# Reading the interface of a minibinder for an Amycolatopsis DUF6292 protein

The starting design is a 65-residue minibinder that rests a helix and two strands against its target, a DUF6292 domain-containing protein from Amycolatopsis.

Target sequence: MTTSTPAPTESGLDLMTRLNAYLEDVAAALGIRMDDCTADLTGPVTARLRLNWRLPGFPERDVDLMWHEEHGWSAAVATQSADDHHVVVAYLGGRTVASQPRLVARFAETLRTGDHQDCWPGAPTLRTAGGPSALAKELSTWA

Starting binder sequence: PPGEPIDIVLEREAPDGRVNRQEMTFRRPADAIEALELAIEVAEKLGLRSFFKELLARVRARYAQ

Computed backbone of the complex, before any changes:
Amino acid sequence: MTTSTPAPTESGLDLMTRLNAYLEDVAAALGIRMDDCTADLTGPVTARLRLNWRLPGFPERDVDLMWHEEHGWSAAVATQSADDHHVVVAYLGGRTVASQPRLVARFAETLRTGDHQDCWPGAPTLRTAGGPSALAKELSTWA
Amino acid sequence: PPGEPIDIVLEREAPDGRVNRQEMTFRRPADAIEALELAIEVAEKLGLRSFFKELLARVRARYAQ
Repeated sequence: MTTSTPAPTESGLDLMTRLNAYLEDVAAALGIRMDDCTADLTGPVTARLRLNWRLPGFPERDVDLMWHEEHGWSAAVATQSADDHHVVVAYLGGRTVASQPRLVARFAETLRTGDHQDCWPGAPTLRTAGGPSALAKELSTWA
Repeated sequence: PPGEPIDIVLEREAPDGRVNRQEMTFRRPADAIEALELAIEVAEKLGLRSFFKELLARVRARYAQ
């Protein structure tokens, strides 16, 4: 039996739905609200999850988990300026941009406790950015 | 306020030799300085090699008014 793929015009809506569902599960695992999450689908697909705690070494700065469709999860400290800027402190790594929510939460807990990690160097390239259908399919692999 | 954006490339090297570049654009010199001071702090705490102190000195010299 052959299975058909959905129509292309639904892929943008499907991506948004899949990304929201994934981020909702990650936010739940982190103990944060979706109100503290933002997503940007206008260029490379990215998201920012504002954590409700701060790194021990950076008590005056917000910390965000950042998600990028090519690099996966990272943690970054934010400046205090009106146009928040981020300096990355760690990448989760792994083989997928759709890391399991509990793995993302474990990554965050490691940083919260101040445990030194193999958290640098640079952003991995876990996938090449593609159309919305390819990303939506990847985002369904975390379950 | 400055009339043109300030573009900065943050280059950091891990002890194993991997290099990361992060490009940033700022509208105000104070924001660029704050970001560079934070980048220095992060690099020192994580043991990363960088030229951020030299870059910060250049930004301060150019926009110190």

The binder's first helix lays Leu38 and Val42 on a hydrophobic patch around target Phe58, Val77, Val87 and Val89. Its strands run beside target His85 to Val88 and reach the loop carrying Trp120.

All structures and binding outcomes here are computed predictions, with nothing measured. Each variant is made from the best design so far, called the parent, and compared with it.

## 1. Phe51 to Arg

Q: Binder Phe51 sits in a loop, with no steady target contact. What does mutating it to Arg do?

A: The variant is more likely to bind, by the model, and becomes the parent. Arg51 makes no steady contact either. Elsewhere, binder Asn20 gains a hydrogen bond to target Tyr91 and binder Leu48 leaves target Trp120, so the benefit may be indirect.

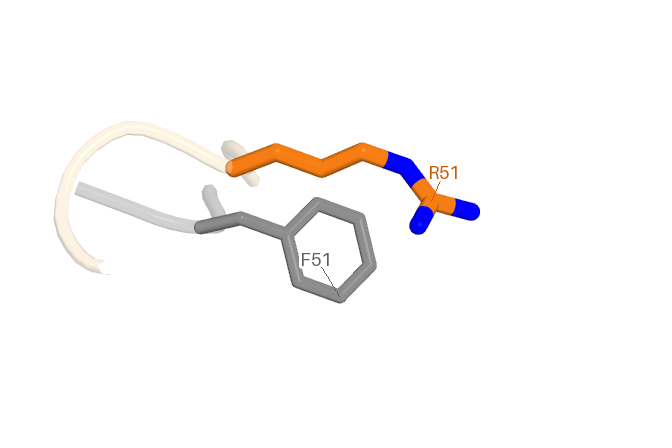
Phe51 to Arg, with the old side chain gray and the new one orange; target residues, otherwise blue, are too distant to appear. Throughout, dashed lines are the polar contacts of just the one model drawn; a bond that most other predictions lack is treated as absent in the text.

## 2. Glu34 to Asn and Val42 to Arg

Q: On the binder helix, Glu34 hydrogen-bonds to target Gln80 and Ser81, while Val42 touches target Phe58, Val87 and Val89. What if they become Asn and Arg?

A: Binding is far less likely, and the model cannot place the binder reliably. A charge in the hydrophobic patch is a plausible cause, though the two mutations cannot be separated.

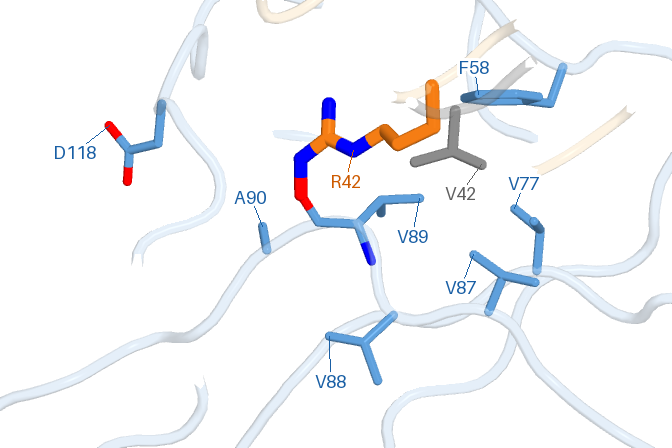
Val42 to Arg, with target residues including Phe58, Val87 and Val89.

## 3. Arg12 to Met and Glu23 to Pro

Q: Binder Arg12, on the first strand, hydrogen-bonds to the backbone of target Val88; Glu23, on the second, has no steady contact. How do Met and Pro fare in their places?

A: The model rates this variant more likely to bind, and both mutations carry forward. Met12 trades the hydrogen bond for contact with target Pro121, while binder Ala14, Arg18 and Asn20 settle against target Trp120. Better coverage of that ring may help, but neither mutation can take sole credit.

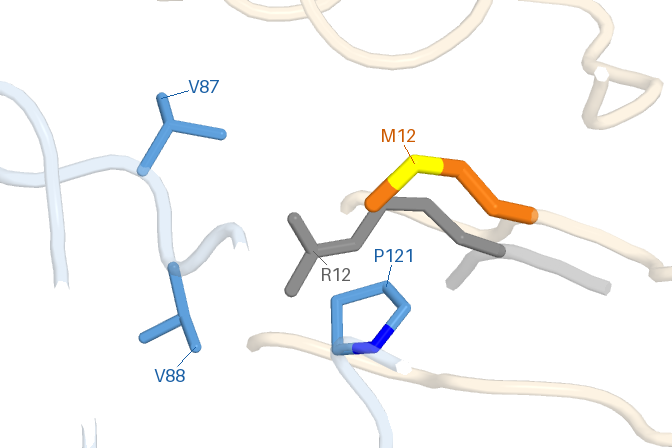
Arg12 to Met, with target Val87, Val88 and Pro121.

## 4. Gln22 to Ile and Val42 to Met

Q: Binder Gln22, on the second strand, hydrogen-bonds to the backbone of target Val88, and binder Val42 sits in the hydrophobic patch. What follows from Ile and Met here?

A: This pair is far less likely to bind, by the model, and no dependable pose emerges. Ile cannot make the side-chain hydrogen bond and Met may crowd the patch; either could be responsible.

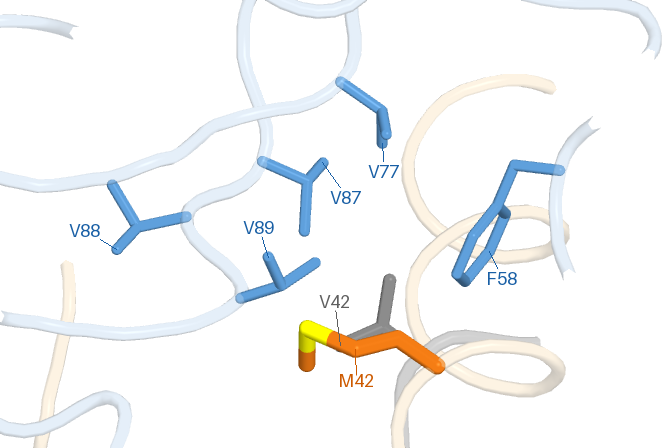
Val42 to Met, with target Phe58, Val77 and Val87 to Val89.

## 5. Leu38 to Phe

Q: Leu38, on the binder helix, lies against target Phe58, Arg61, Val77 and Val87. How does an aromatic Phe compare?

A: By the model, it is far less likely to bind. Phe38 keeps the same neighbors, so its contacts alone do not explain the drop. Binder contacts shift around target Thr79 to Ala82, suggesting that the larger ring changes how the helix sits.

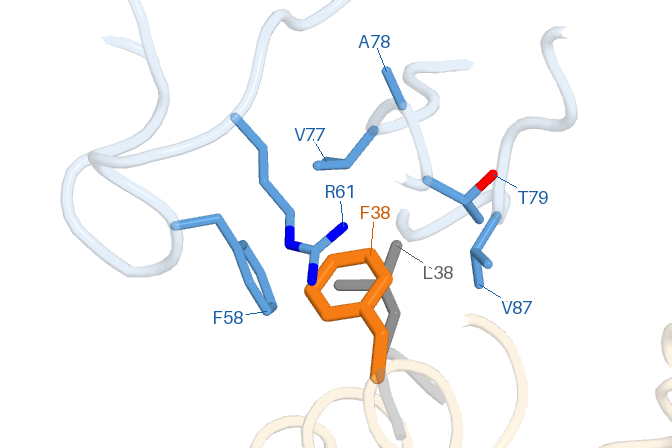
Leu38 to Phe, with target residues including Phe58, Arg61, Val77 and Val87.

## 6. Leu10 to His

Q: Leu10, on the binder's first strand, touches target Val87. What happens with His?

A: The variant is less likely to bind, by the model. His10 has no lasting contact, and binder Gln22 loses its hydrogen bond to target Val88. A polar ring is probably a poorer partner for valine.

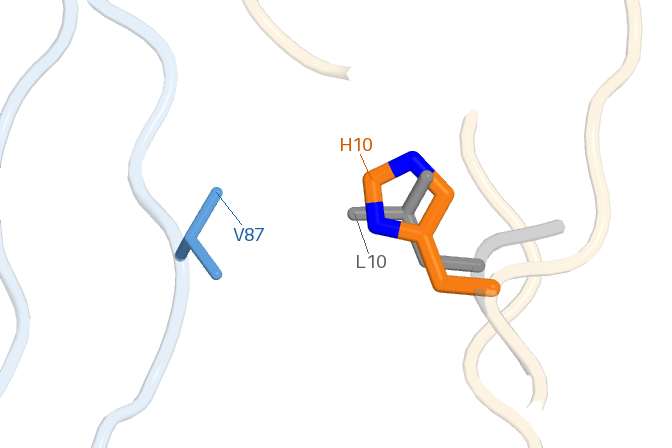
Leu10 to His, with target Val87.

## 7. Phe26 to Leu

Q: Phe26, on the binder's second strand, leans on target His85. What does the smaller Leu do?

A: Binding becomes more likely in the model, making this the new parent. Leu26 still meets His85, and binder Leu38 now also reaches target Ala78. The reduced bulk may let the helix settle more snugly.

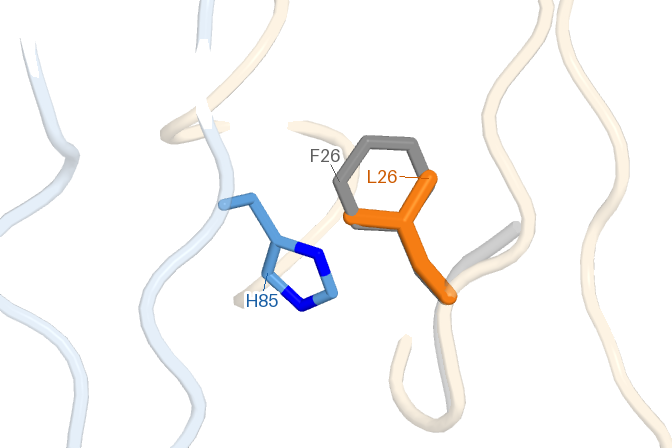
Phe26 to Leu, with target His85.

## 8. Asn20 to Met

Q: Asn20, on the binder's second strand, nestles against target Trp120, Pro121 and Gly122. How does Met fare?

A: The model finds it far less likely to bind. Met20 touches target Tyr91 and Gly122 but leaves Trp120 and Pro121, and binder Ala14 also loses Trp120. The longer, nonpolar chain seems to fit this loop poorly.

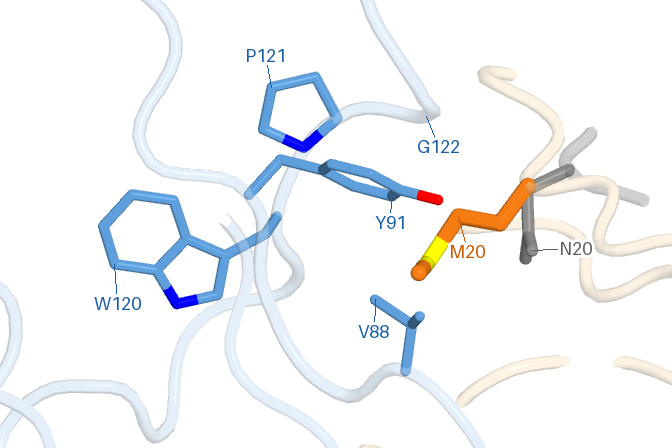
Asn20 to Met, with target Val88, Tyr91 and Trp120 to Gly122.

## 9. Gln22 to Ile

Q: Binder Gln22 both touches target Val88 and hydrogen-bonds to its backbone. What does Ile do on its own?

A: It leaves the design far less likely to bind, by the model. Ile22 touches target Val87 instead, binder Leu10 loses that valine, and binder Asn20 leaves target Pro121 and Gly122. The glutamine amide probably helps align the binder along the target strand.

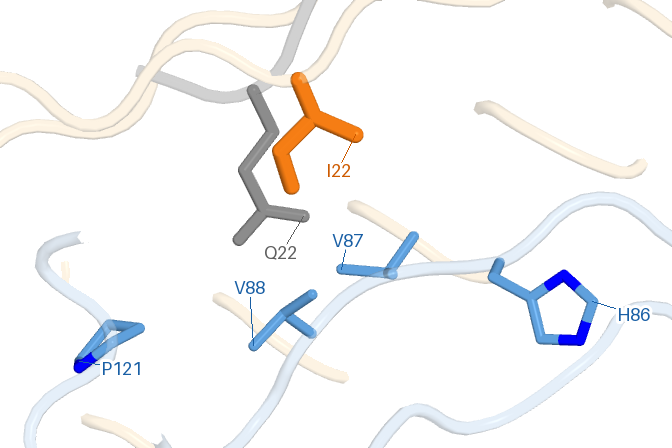
Gln22 to Ile, with target His86, Val87, Val88 and Pro121.

## 10. Val19 to Thr and Glu37 to Ala

Q: Binder Val19, on the second strand, only grazes target Trp120, and Glu37, on the binder helix, has no steady contact. What if they become Thr and Ala?

A: Modelled binding is far less likely. Thr19 brushes target Gly122, Ala37 stays out of steady contact, and binder Leu46 loses target His116. These small shifts do not explain so large a drop.

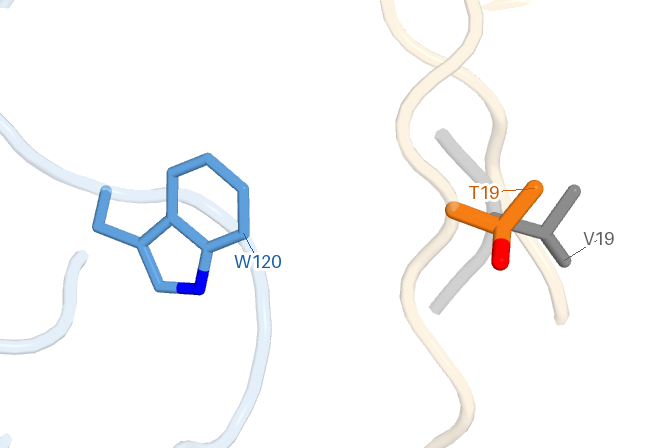
Val19 to Thr, with target Trp120.

## 11. Asn20 to Leu

Q: Leu is closer in size than Met to binder Asn20, which contacts target Trp120 to Gly122. How does it compare with the parent?

A: It is far less likely to bind, by the model. Leu20 only skims target Pro121 and Gly122, and binder Leu48 loses target Trp120. Taken with Met, this suggests that the site prefers a compact polar side chain.

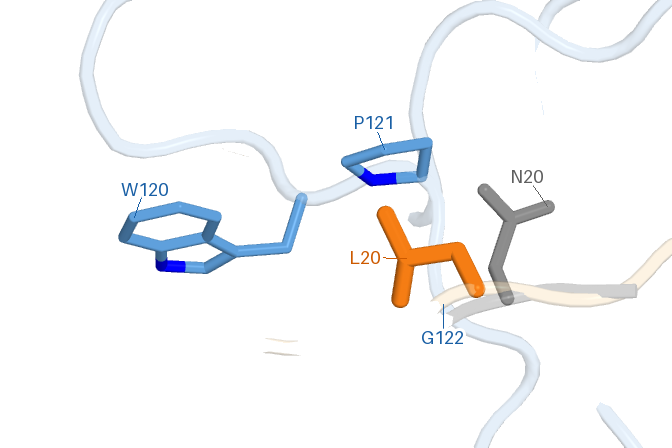
Asn20 to Leu, with target Trp120, Pro121 and Gly122.

## 12. Arg18 to Lys

Q: Arg18, on the binder's second strand, lies against target Trp120. What happens with Lys, which has the same charge?

A: The model makes binding far less likely. Lys18 hardly reaches Trp120, and binder Asn20 loses target Gly122. Arginine's flat guanidinium group may cover the indole ring in a way that lysine's amine cannot.

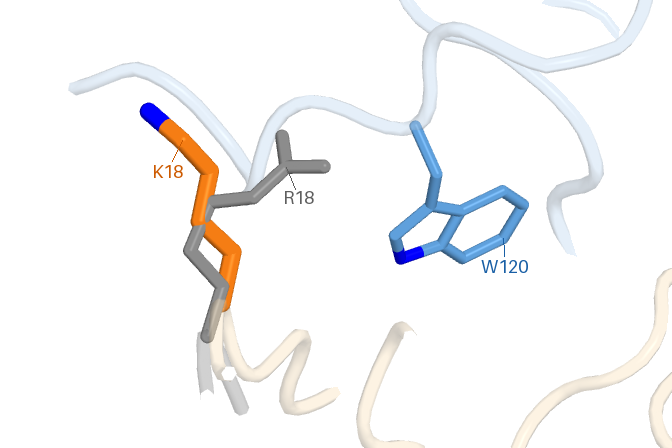
Arg18 to Lys, with target Trp120.

## 13. Val42 to Glu

Q: Binder Val42 sits among target Phe58, Val87 and Val89. What is the effect of Glu?

A: The variant is far less likely to bind, by the model, and its placement is uncertain. Burying a carboxylate among nonpolar side chains probably strips away its water without offering it a partner.

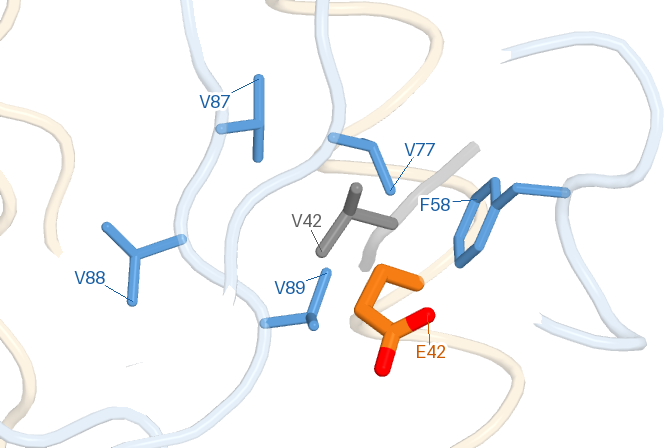
Val42 to Glu, with target Phe58, Val77 and Val87 to Val89.

## 14. Lys45 to Arg

Q: Lys45, on the binder helix, rests on target Gly57 and Phe58. How does Arg do?

A: By the model, binding is far less likely. Arg45 keeps Phe58 and hydrogen-bonds to the Gly57 backbone, but binder Ala14 and Arg18 lose target Trp120, and binder Leu46 loses target His116. The local gain may cost packing elsewhere.

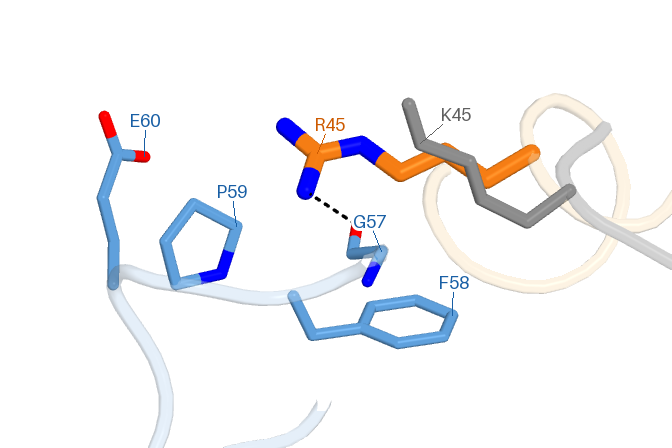
Lys45 to Arg, with target Gly57, Phe58, Pro59 and Glu60.

## 15. Glu34 to Asp

Q: Binder Glu34 touches target Thr79 and Gln80 and hydrogen-bonds to the backbone of Gln80 and Ser81. What does shortening it to Asp do?

A: The design is less likely to bind, by the model. Asp34 keeps Gln80 and forms a salt bridge with target Arg61, but gives up Thr79 and Ser81. Glutamate's reach along this loop appears to matter more than the new charge pair.

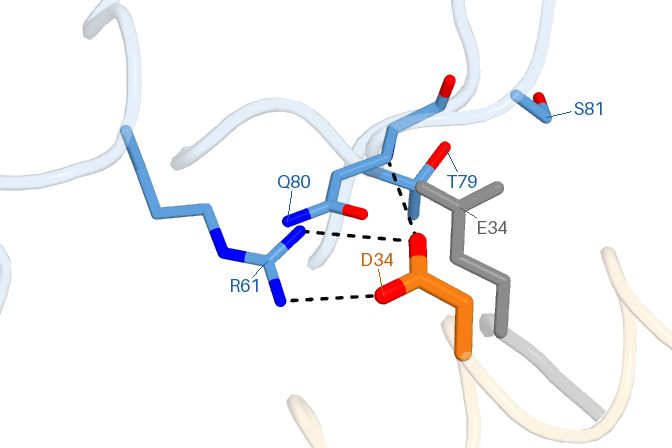
Glu34 to Asp, with target Arg61, Thr79, Gln80 and Ser81.

## 16. Arg18 to Val

Q: Binder Arg18 contacts target Trp120. What about Val, a short residue common in strands?

A: Val makes binding far less likely in the model. It scarcely touches Trp120, binder Asn20 loses that ring, and binder Leu46 leaves target His116 and Pro121. As with Lys, the loss of arginine's long reach and flat tip is a likely cause.

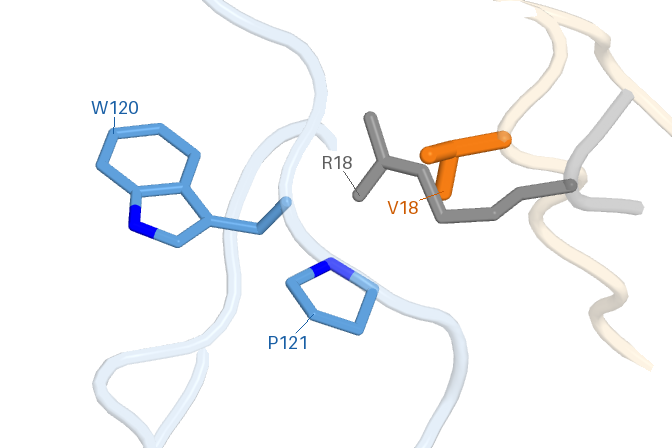
Arg18 to Val, with target Trp120 and Pro121.

## The final design and what the target wants

The best design is variant 7, carrying Arg12 to Met, Glu23 to Pro, Phe26 to Leu and Phe51 to Arg. By the model, it is far more likely to bind than the start, and its interface is predicted with confidence.

Final binder sequence: PPGEPIDIVLEMEAPDGRVNRQPMTLRRPADAIEALELAIEVAEKLGLRSRFKELLARVRARYAQ

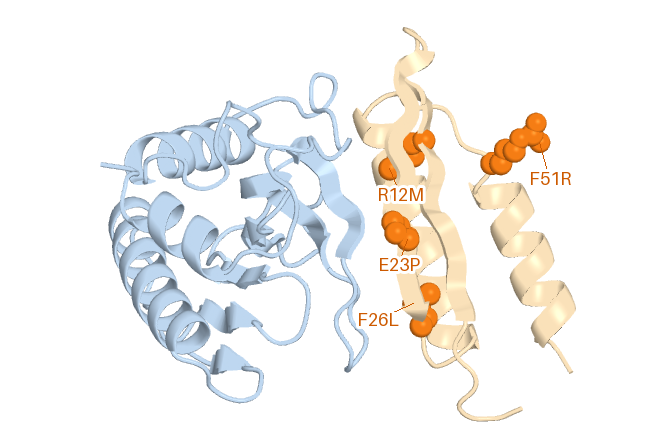
The final complex, with the target pale blue, the binder pale orange and side chains that differ from the start as orange spheres.

On the binder helix, the predictions favor modest aliphatic side chains, Leu38 and Val42, against the target patch around Phe58 and Val87. Beside them, they favor binder Glu34 reaching the backbone of target Gln80 and Ser81, and binder Lys45 on target Phe58.

On the binder strands, they favor Leu10 against target Val87, Leu26 against target His85, and the Gln22 amide bonded to the backbone of target Val88. Target Trp120 is best served by the binder's long Arg18 and compact, polar Asn20.

The predictions disfavor charge at binder position 42, aromatic bulk at 38, and nonpolar replacements at 20 or 22. Even swaps that preserve charge at 18, 34 and 45 lower the predicted chance of binding, so side-chain length and shape deserve as much attention as charge.